Shaping an antibody interface against a Cdc6 C-terminal domain-containing protein

The starting design is an antibody Fv that sits on a largely helical surface of its target, a Cdc6 C-terminal domain-containing protein.

Target sequence: MDKKEIQQTILDILKKLRPTKWGASHTEEKNLFKRFPKHMRGTKQVKKVLEELYQLGFINKYKKTGETHVSLNIRKKKEIEQFLEE

Starting design: VH: QVQLVQSGAEVKKPGSSVKVSCKASGYTFDDYLLSWVRQAPGQGLEYLGYIDPGSDLINYNDKFKGRVTITADKSTSTAYMELSSLRSEDTAVYYCARLVLRESDDGRDVWGQGTMVTVSS VL: DVVMTQSPLSLPVTLGQPASISCRSSQSLLHDNGNTYLYWFQQRPGQSPRRLIYKVSNRASGVPDRFSGSGSGTDFTLKISRVEAEDVGVYYCMQGLHHPITFGQGTKLEIK

Structure prediction before any mutation:
């Protein structure tokens, strides 16, 4: 998978997990990784892309009970939806 | 040698637009986020936005929402920043920079030489 | 926006003496991954900025060991153990955690 495919996969998984609760609902990172092909799960490449999406402001990160949670940034809804159609 | 080379200085009238280019060499353009930062005379640094040249995902500073457009041309390894509806307070040196903020390596930041944009009537 | 406040804004220093610059953020810069995203930049007269310190205390490549950074949470310090003539310029702290990234006002270091 190239970088754009990984970005699209992350954003699509998060959209499908919580389609009606952008920004208000988040999921554990491990649930996100489980939806990748087995050889990609938890790789440095996927984690780097996840951090870049956070730096770009497309996702939010939270720490809860020792686990990292992620959600889509509602302020980026239009941009995310357009990017996923590419 | 990693390098960012920007277009030359510009003098503009209020209400017009400016487009600054930033050509990258010496690294894989698509692999790094590229930022734009400006500095008004005698003032500090101000962030404009990031772009991922590999996917065209962008983060803009909301302060400039609707006035700034950041793009990248992968075929020429060149990023662009366009600022519209120019005002006198937009007079500044504009920098492009490859900033490594979230990675755990000791990689170098790289800055362009800056482009002076002067807005005057 | 996260406000970054530097002190002092003007710092005249005698050659060979130490210098200290404070930076305070309006929000914590600690990420859930355990990193703190506070950076220091140097801008020499007529030059582009360059990174001195990343993630509070790590010197960037090519930065002399007389530069050091410290702090946590919202309170940070850049120190120069012995100021040299080449250290003249403006020093900025920057936070890289919250959107948008923001800079301090700068501290102008001069040799008196």
């Amino acid at each position: 998978m190239d970088k754009k495919e990984i970005q699209q996969t992350i954003l699509d998984i998060l959209k499908k997990l919580r389609p009606t609760k952008w920004g208000a609902s988040h999921t554990e990172e491990k649930n996100l990784f489980k939806r990748f092909p087995k050889h990609m799960r938890g790789t440095k490449q996927v984690k780097k892309v996840l951090e870049e999406l956070y730096q770009l402001g497309f996702i939010n990160k939270y720490k809860k009970t020792g686990e990292t949670h992620v959600s889509l940034n509602i302020r980026k809804k239009k941009e995310i939806e357009q990017f996923l159609e590419e | 040698q990693v390098q960012l080379v920007q277009s030359g200085a510009e003098v503009k009238k209020p209400g017009s637009s400016v487009k600054v280019s930033c050509k990258a060499s010496g690294y894989t353009f698509d692999d790094y986020l590229l930022s734009w930062v400006r500095q008004a005379p005698g003032q500090g640094l101000e962030y404009l936005g990031y772009i991922d040249p590999g996917s065209d995902l962008i983060n803009y500073n909301d302060k400039f929402k609707g006035r700034v457009t950041i793009t990248a041309d992968k075929s020429t390894s060149t990023a662009y920043m366009e600022l519209s509806s120019l005002r006198s307070e937009d007079t500044a040196v504009y920098y492009c920079a490859r900033l490594v903020l979230r990675e755990s390596d000791d990689g170098r930041d790289v800055w362009g030489q800056g482009t002076m944009v002067t807005v005057s009537s | 926006d996260v406000v970054m406040t530097q002190s002092p804004l003007s710092l005249p220093v005698t050659l060979g003496q130490p210098a200290s610059i404070s930076c305070r953020s309006s929000q914590s810069l600690l990420h859930d991954n355990g990193n703190t995203y506070l950076y220091w930049f140097q801008q020499r007269p007529g030059q582009s900025p360059r990174r001195l310190i990343y993630k509070v205390s790590n010197r960037a490549s090519g930065v002399p060991d007389r530069f050091s950074g410290s702090g946590s949470g919202t309170d940070f310090t850049l120190k120069i153990s012995r100021v040299e003539a080449e250290d003249v310029g403006v020093y900025y702290c920057m936070q890289g955690l919250h959107h948008p990234i923001t800079f301090g006002q700068g501290t102008k270091l001069e040799i008196k």

All structures and outcomes here are computed predictions, plausible but untested by experiment. Antibody residues are marked HC (heavy chain) or LC (light chain) and numbered sequentially along each chain; residues without either label belong to the target.

The second HC loop supplies much of the interface. HC L57 rests on a hydrophobic patch formed by target L56, F58 and F83, while HC S55 fits against K4 and F83 and hydrogen-bonds to Q7. HC D52 also bonds to Q7 and forms a salt bridge with K3. HC Y50 hydrogen-bonds to Q55, and HC N59 to the backbone of L56. From the other loops, HC L33, HC L101 and HC R102 gather around Q55, and LC H31 lies against Y54 and K61. Each variant is built on the working design, meaning the best one so far.

1. Under HC S55Y + HC I58V + LC D32S, predicted affinity for the target goes down sharply. The variant has no reliable pose, so its contacts are unknown. Tyrosine may be too bulky for the spot where HC S55 bonds to Q7, but the other changes also affect residues touching the target, at K76 and Y62, and could share the blame.

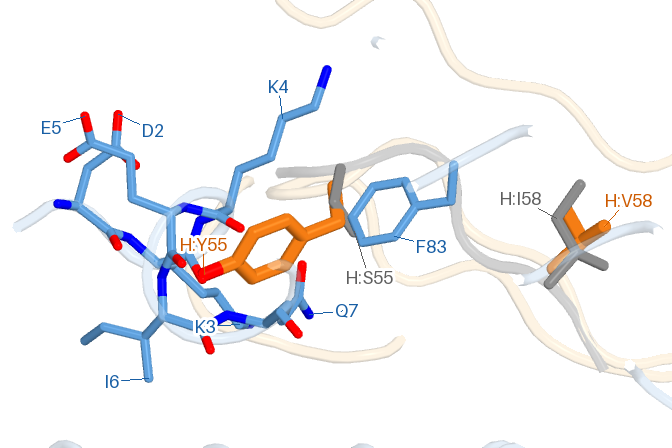
HC S55Y + HC I58V overlaid on the earlier pose near target K4, Q7 and F83, with old side chains gray, new ones orange and target residues blue. In every panel, a dashed line is a polar contact in that particular model; the discussion ignores those that don't recur across predictions.

2. It seems from the prediction that the HC Y50R + HC S55K + HC L57G variant binds much less strongly than the working design. It finds no convincing placement. Glycine removes the side chain that covers L56, F58 and F83, and two new positive charges face a lysine-rich target. Either could plausibly destabilize the interface.

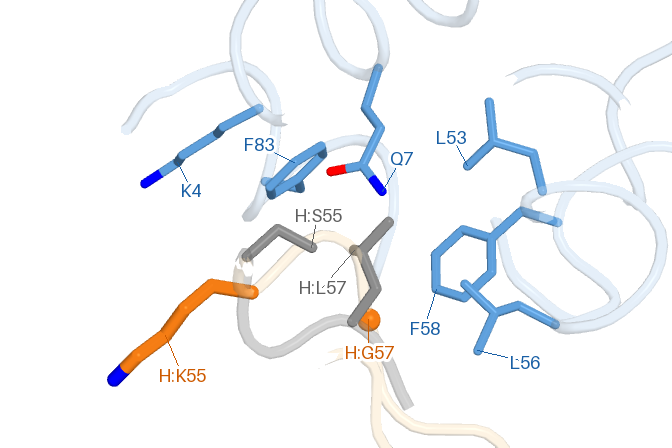
HC S55K + HC L57G overlaid on the earlier pose, with target Q7, L56, F58 and F83.

3. Predicted affinity for HC L57I: a steep decline from the working design. With this single change, the pose becomes uncertain. Isoleucine is about as hydrophobic as leucine but branches closer to the backbone, which suggests that shape matters greatly where the loop meets L56, F58 and F83.

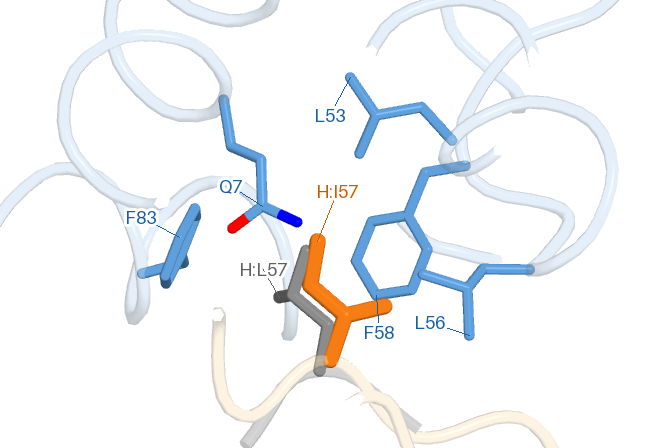
HC L57I overlaid on the earlier pose beside target L56, F58 and F83.

4. One would expect the LC H31Y variant to bind more weakly than the working design. The histidine lies against Y54 and K61. Tyrosine offers a larger ring that could in principle do the same, but without a trustworthy pose the contacts cannot explain the loss.

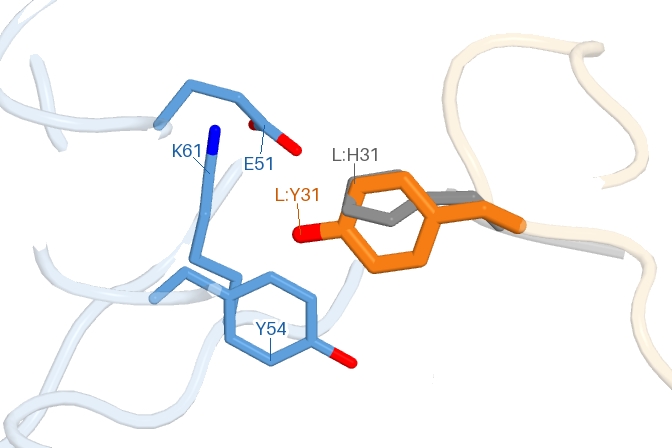
LC H31Y with target E51, Y54 and K61.

5. Seemingly, the modelled affinity of HC I58T + HC R102D + LC D32F is far lower than the working design's. No dependable pose emerges. HC R102 originally leans on Y54 and Q55, and aspartate would shorten its reach while placing negative charge near E51 and E52. That is one possible cause, inseparable here from the other two changes.

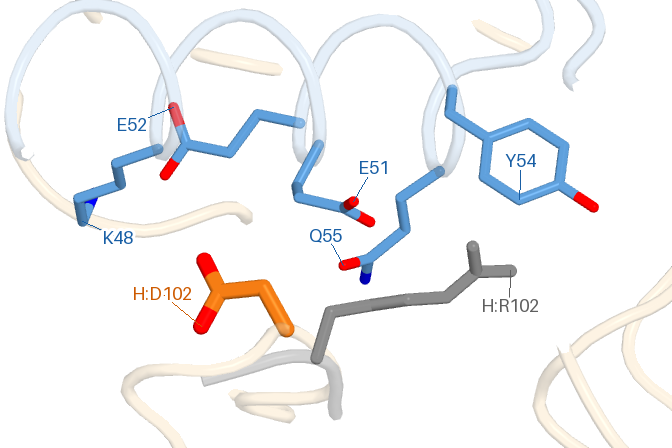
HC R102D overlaid on the earlier pose near target E51, E52, Y54 and Q55.

6. Under HC S55H + HC L101Y + LC H99S, computed affinity falls a long way. The original residues touch K4, Q7 and F83 (HC S55), Q55 (HC L101) and G57 (LC H99); their replacements cannot be placed with confidence. A ring again replaces the small serine, so crowding is a candidate explanation. The starting design remains the working design.

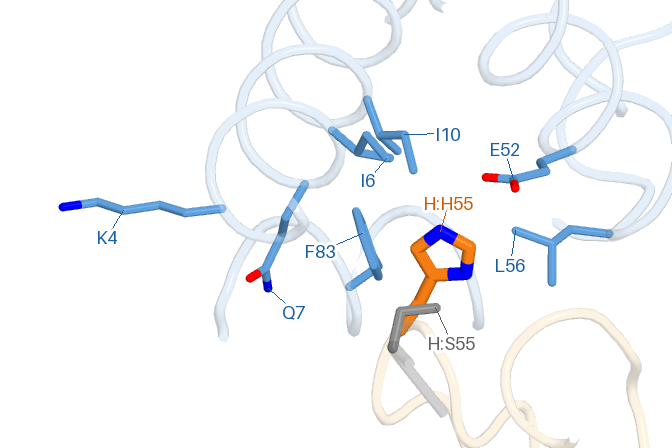
HC S55H with target K4, Q7 and F83.

7. The HC D31W + HC Y50I + LC H31Y variant seems, as modelled, to bind far more strongly than the working design, and all three changes carry forward. Where HC D31 only grazes the target, tryptophan lies against K3, Q45 and K48, with backbone hydrogen bonds to both lysines. HC I50 gives up the hydrogen bond to Q55 but touches both Q55 and L56, a natural partner for a nonpolar side chain. LC Y31 keeps the contacts with Y54 and K61, and HC N59 gains a hydrogen bond to K76. This variant alone cannot show which change matters.

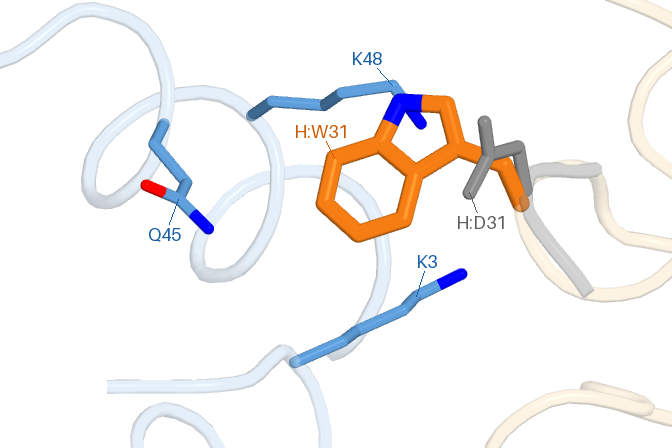
HC D31W with target K3, Q45 and K48.

8. Predicted affinity for HC D30A + HC N59V + HC D105A: a decline from the working design. Neither aspartate has much contact to lose. HC V59 reaches F58, but cannot make the asparagine's hydrogen bonds to K76 and the L56 backbone, a plausible though unisolated cost. Elsewhere, HC W31 stops packing against K48 and HC K65 gains a salt bridge with E79.

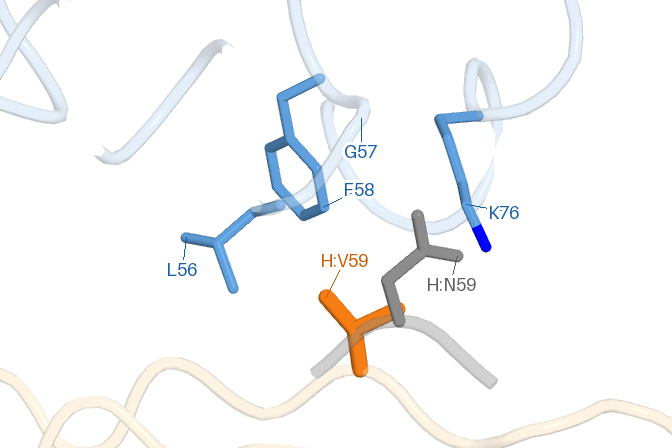
HC N59V with target L56, G57, F58 and K76.

9. One would expect the HC W31Q variant to bind about as tightly as the working design. Glutamine merely brushes K3, K48 and E52, while HC D52 picks up contact with L56. The tryptophan's extensive contacts apparently contribute less than their appearance suggests. With no gain from replacing it, HC W31 stays.

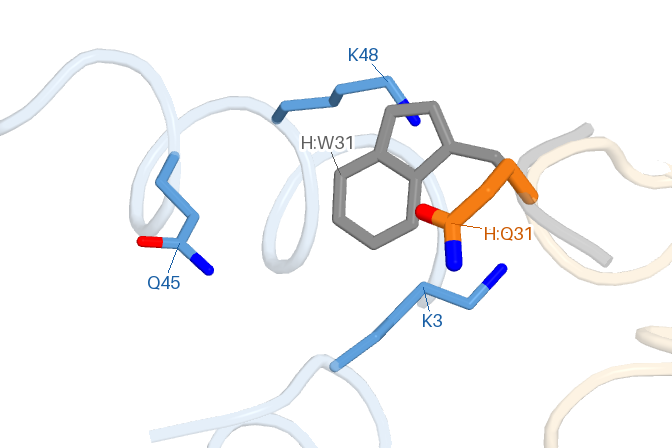
HC W31Q with target K3, Q45 and K48.

10. The HC L33F variant's computed affinity appears lower than the working design's. Leucine touches E52, Q55 and L56, whereas phenylalanine loses Q55. HC W31 also loses its backbone hydrogen bonds and its contact with K3, while HC Y60 and HC D62 engage K76. The larger ring may tilt the antibody into a less favorable fit.

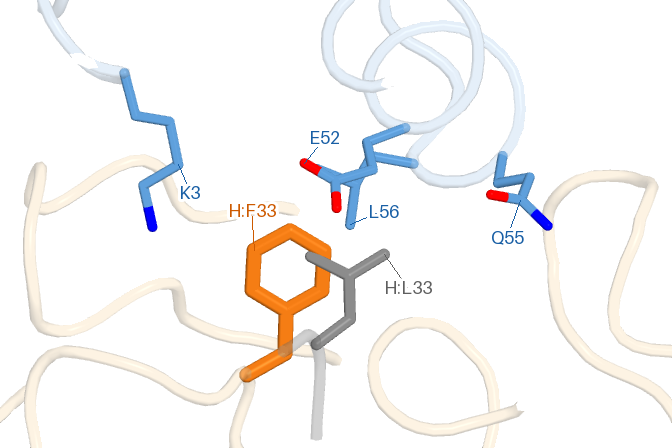
HC L33F with target K3, E52, Q55 and L56.

11. Under HC S55I, predicted affinity drops steeply. The pose is no longer well defined. Isoleucine lacks the hydroxyl that bonds to Q7 and adds bulk beside K4 and F83. Variants carrying tyrosine, lysine or histidine here also fare badly, and this single change strengthens the inference that the site needs something small and polar.

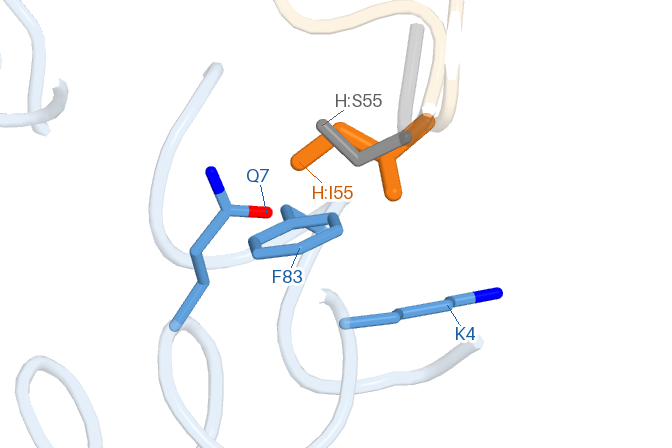
HC S55I with target K4, Q7 and F83.

12. It seems that HC R102Q + LC Y31M + LC D32I binds less strongly than the working design in the prediction. HC R102 only skims the target in the current pose, as does its replacement. LC M31 retains Y54 and K61, and LC I32 reaches beyond K63 to E67 and T68. LC L97 and LC H99 gain hydrogen bonds, but HC L101 loses its contact with Q55. These mixed shifts do not clearly explain the decline.

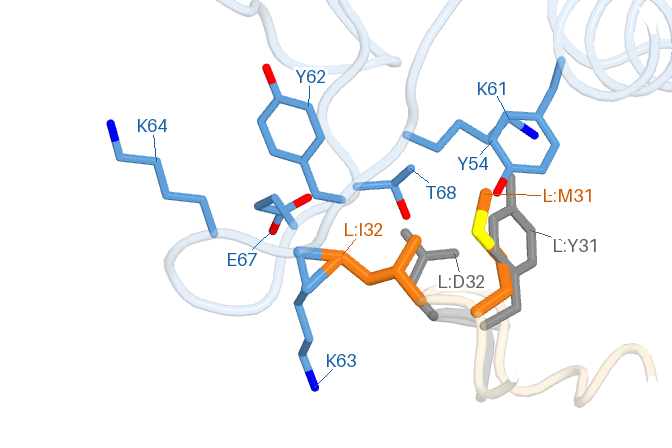
LC Y31M + LC D32I with target Y54, K61, K63, E67 and T68.

13. Predicted affinity for LC Y31A: no real departure from the working design. Alanine gives up the contacts with Y54 and K61, while HC D52 meets L56 and HC E103 approaches the like-charged E52. The ring appears dispensable in this setting, although the working design keeps it.

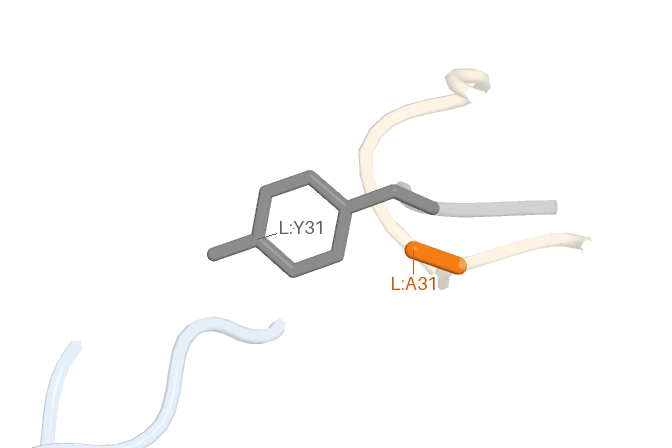
LC Y31A with the old binder overlaid on the new pose and no target residue close enough to draw.

14. One would expect the HC W31D variant to bind roughly as tightly as the working design, which stays unchanged. Restoring aspartate leaves just a backbone hydrogen bond to K48. The advance of variant 7 thus survives with only HC Y50I + LC H31Y. Variants 4 and 13 point toward HC Y50I within that pair, though it is never tested alone.

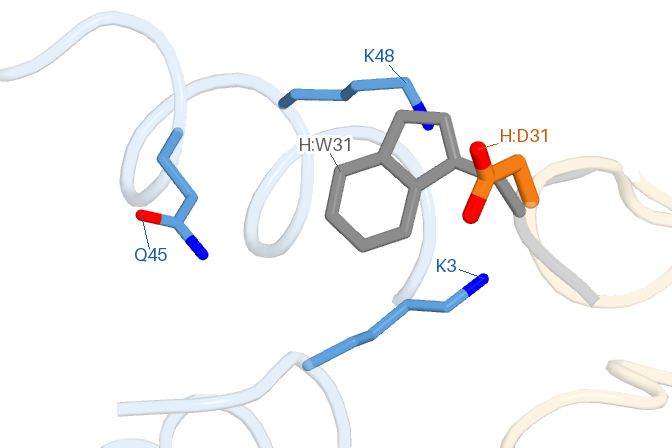
HC W31D with target K3, Q45 and K48.

15. Seemingly, the HC G54A variant's modelled affinity is higher than the working design's, and the change carries forward. Glycine makes no lasting contact, whereas alanine rests against K3. Its methyl group may suit the hydrocarbon stretch of that lysine, and could also stiffen the loop carrying HC S55 and HC L57.

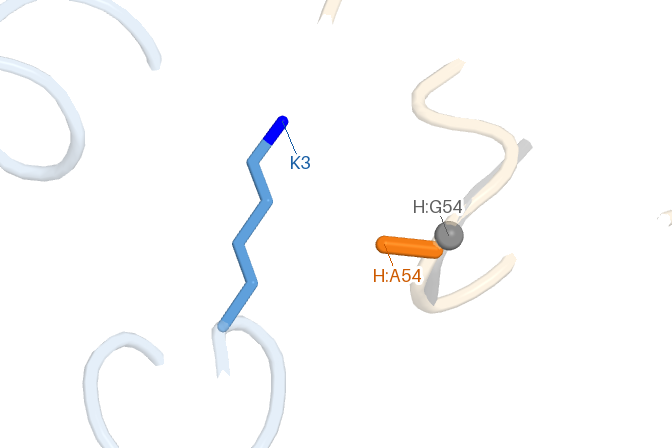
HC G54A with target K3.

16. Under HC L57D + HC R102N + LC Y31R, expected affinity goes down drastically. The complex has no reliable arrangement. Aspartate would put a charge on the hydrophobic L56, F58 and F83 patch, a likely penalty given the sensitivity to HC L57I. The other changes may also disturb contacts with Y54, Q55 and K61.

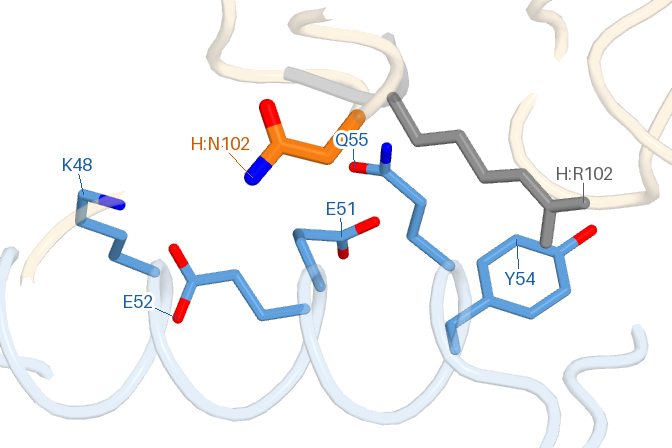
HC R102N overlaid on the earlier pose near target E51, Y54 and Q55.

The best design overall is variant 15, carrying HC D31W + HC Y50I + HC G54A + LC H31Y. Its interface is confidently modelled, and it is predicted to bind far better than the start.

Final design: VH: QVQLVQSGAEVKKPGSSVKVSCKASGYTFDWYLLSWVRQAPGQGLEYLGIIDPASDLINYNDKFKGRVTITADKSTSTAYMELSSLRSEDTAVYYCARLVLRESDDGRDVWGQGTMVTVSS VL: DVVMTQSPLSLPVTLGQPASISCRSSQSLLYDNGNTYLYWFQQRPGQSPRRLIYKVSNRASGVPDRFSGSGSGTDFTLKISRVEAEDVGVYYCMQGLHHPITFGQGTKLEIK

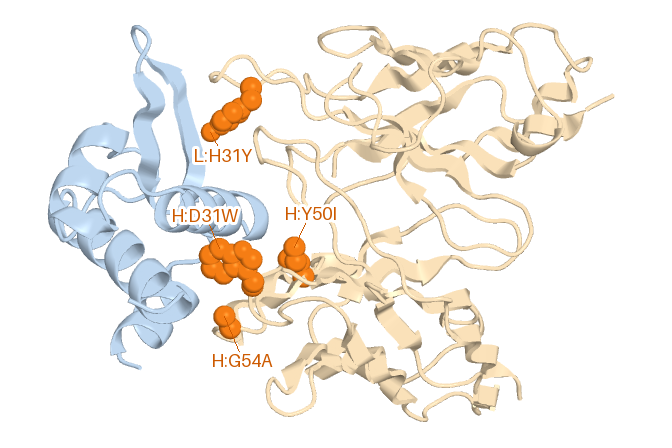
The final complex, with the target pale blue, the binder pale orange and side chains that differ from the start as orange spheres.

For this target, the predictions favor a closely fitted second HC loop. They call for leucine at HC 57 over L56, F58 and F83, a small hydrogen-bonding serine at HC 55 facing Q7, and alanine over glycine at HC 54 beside K3. Less directly, they support isoleucine at HC 50 against Q55 and L56, and asparagine at HC 59 bonding to K76 and the L56 backbone. Nearby, leucine suits HC 33 better than phenylalanine.

There is more freedom at HC 31, where tryptophan, glutamine and aspartate fare alike, and at LC 31, where alanine can stand in for tyrosine in the improved design. The predictions argue against bulk at HC 55, against reshaping, removing or charging the side chain at HC 57, and against pursuing extra peripheral contacts at the expense of the fit around Q55 and L56.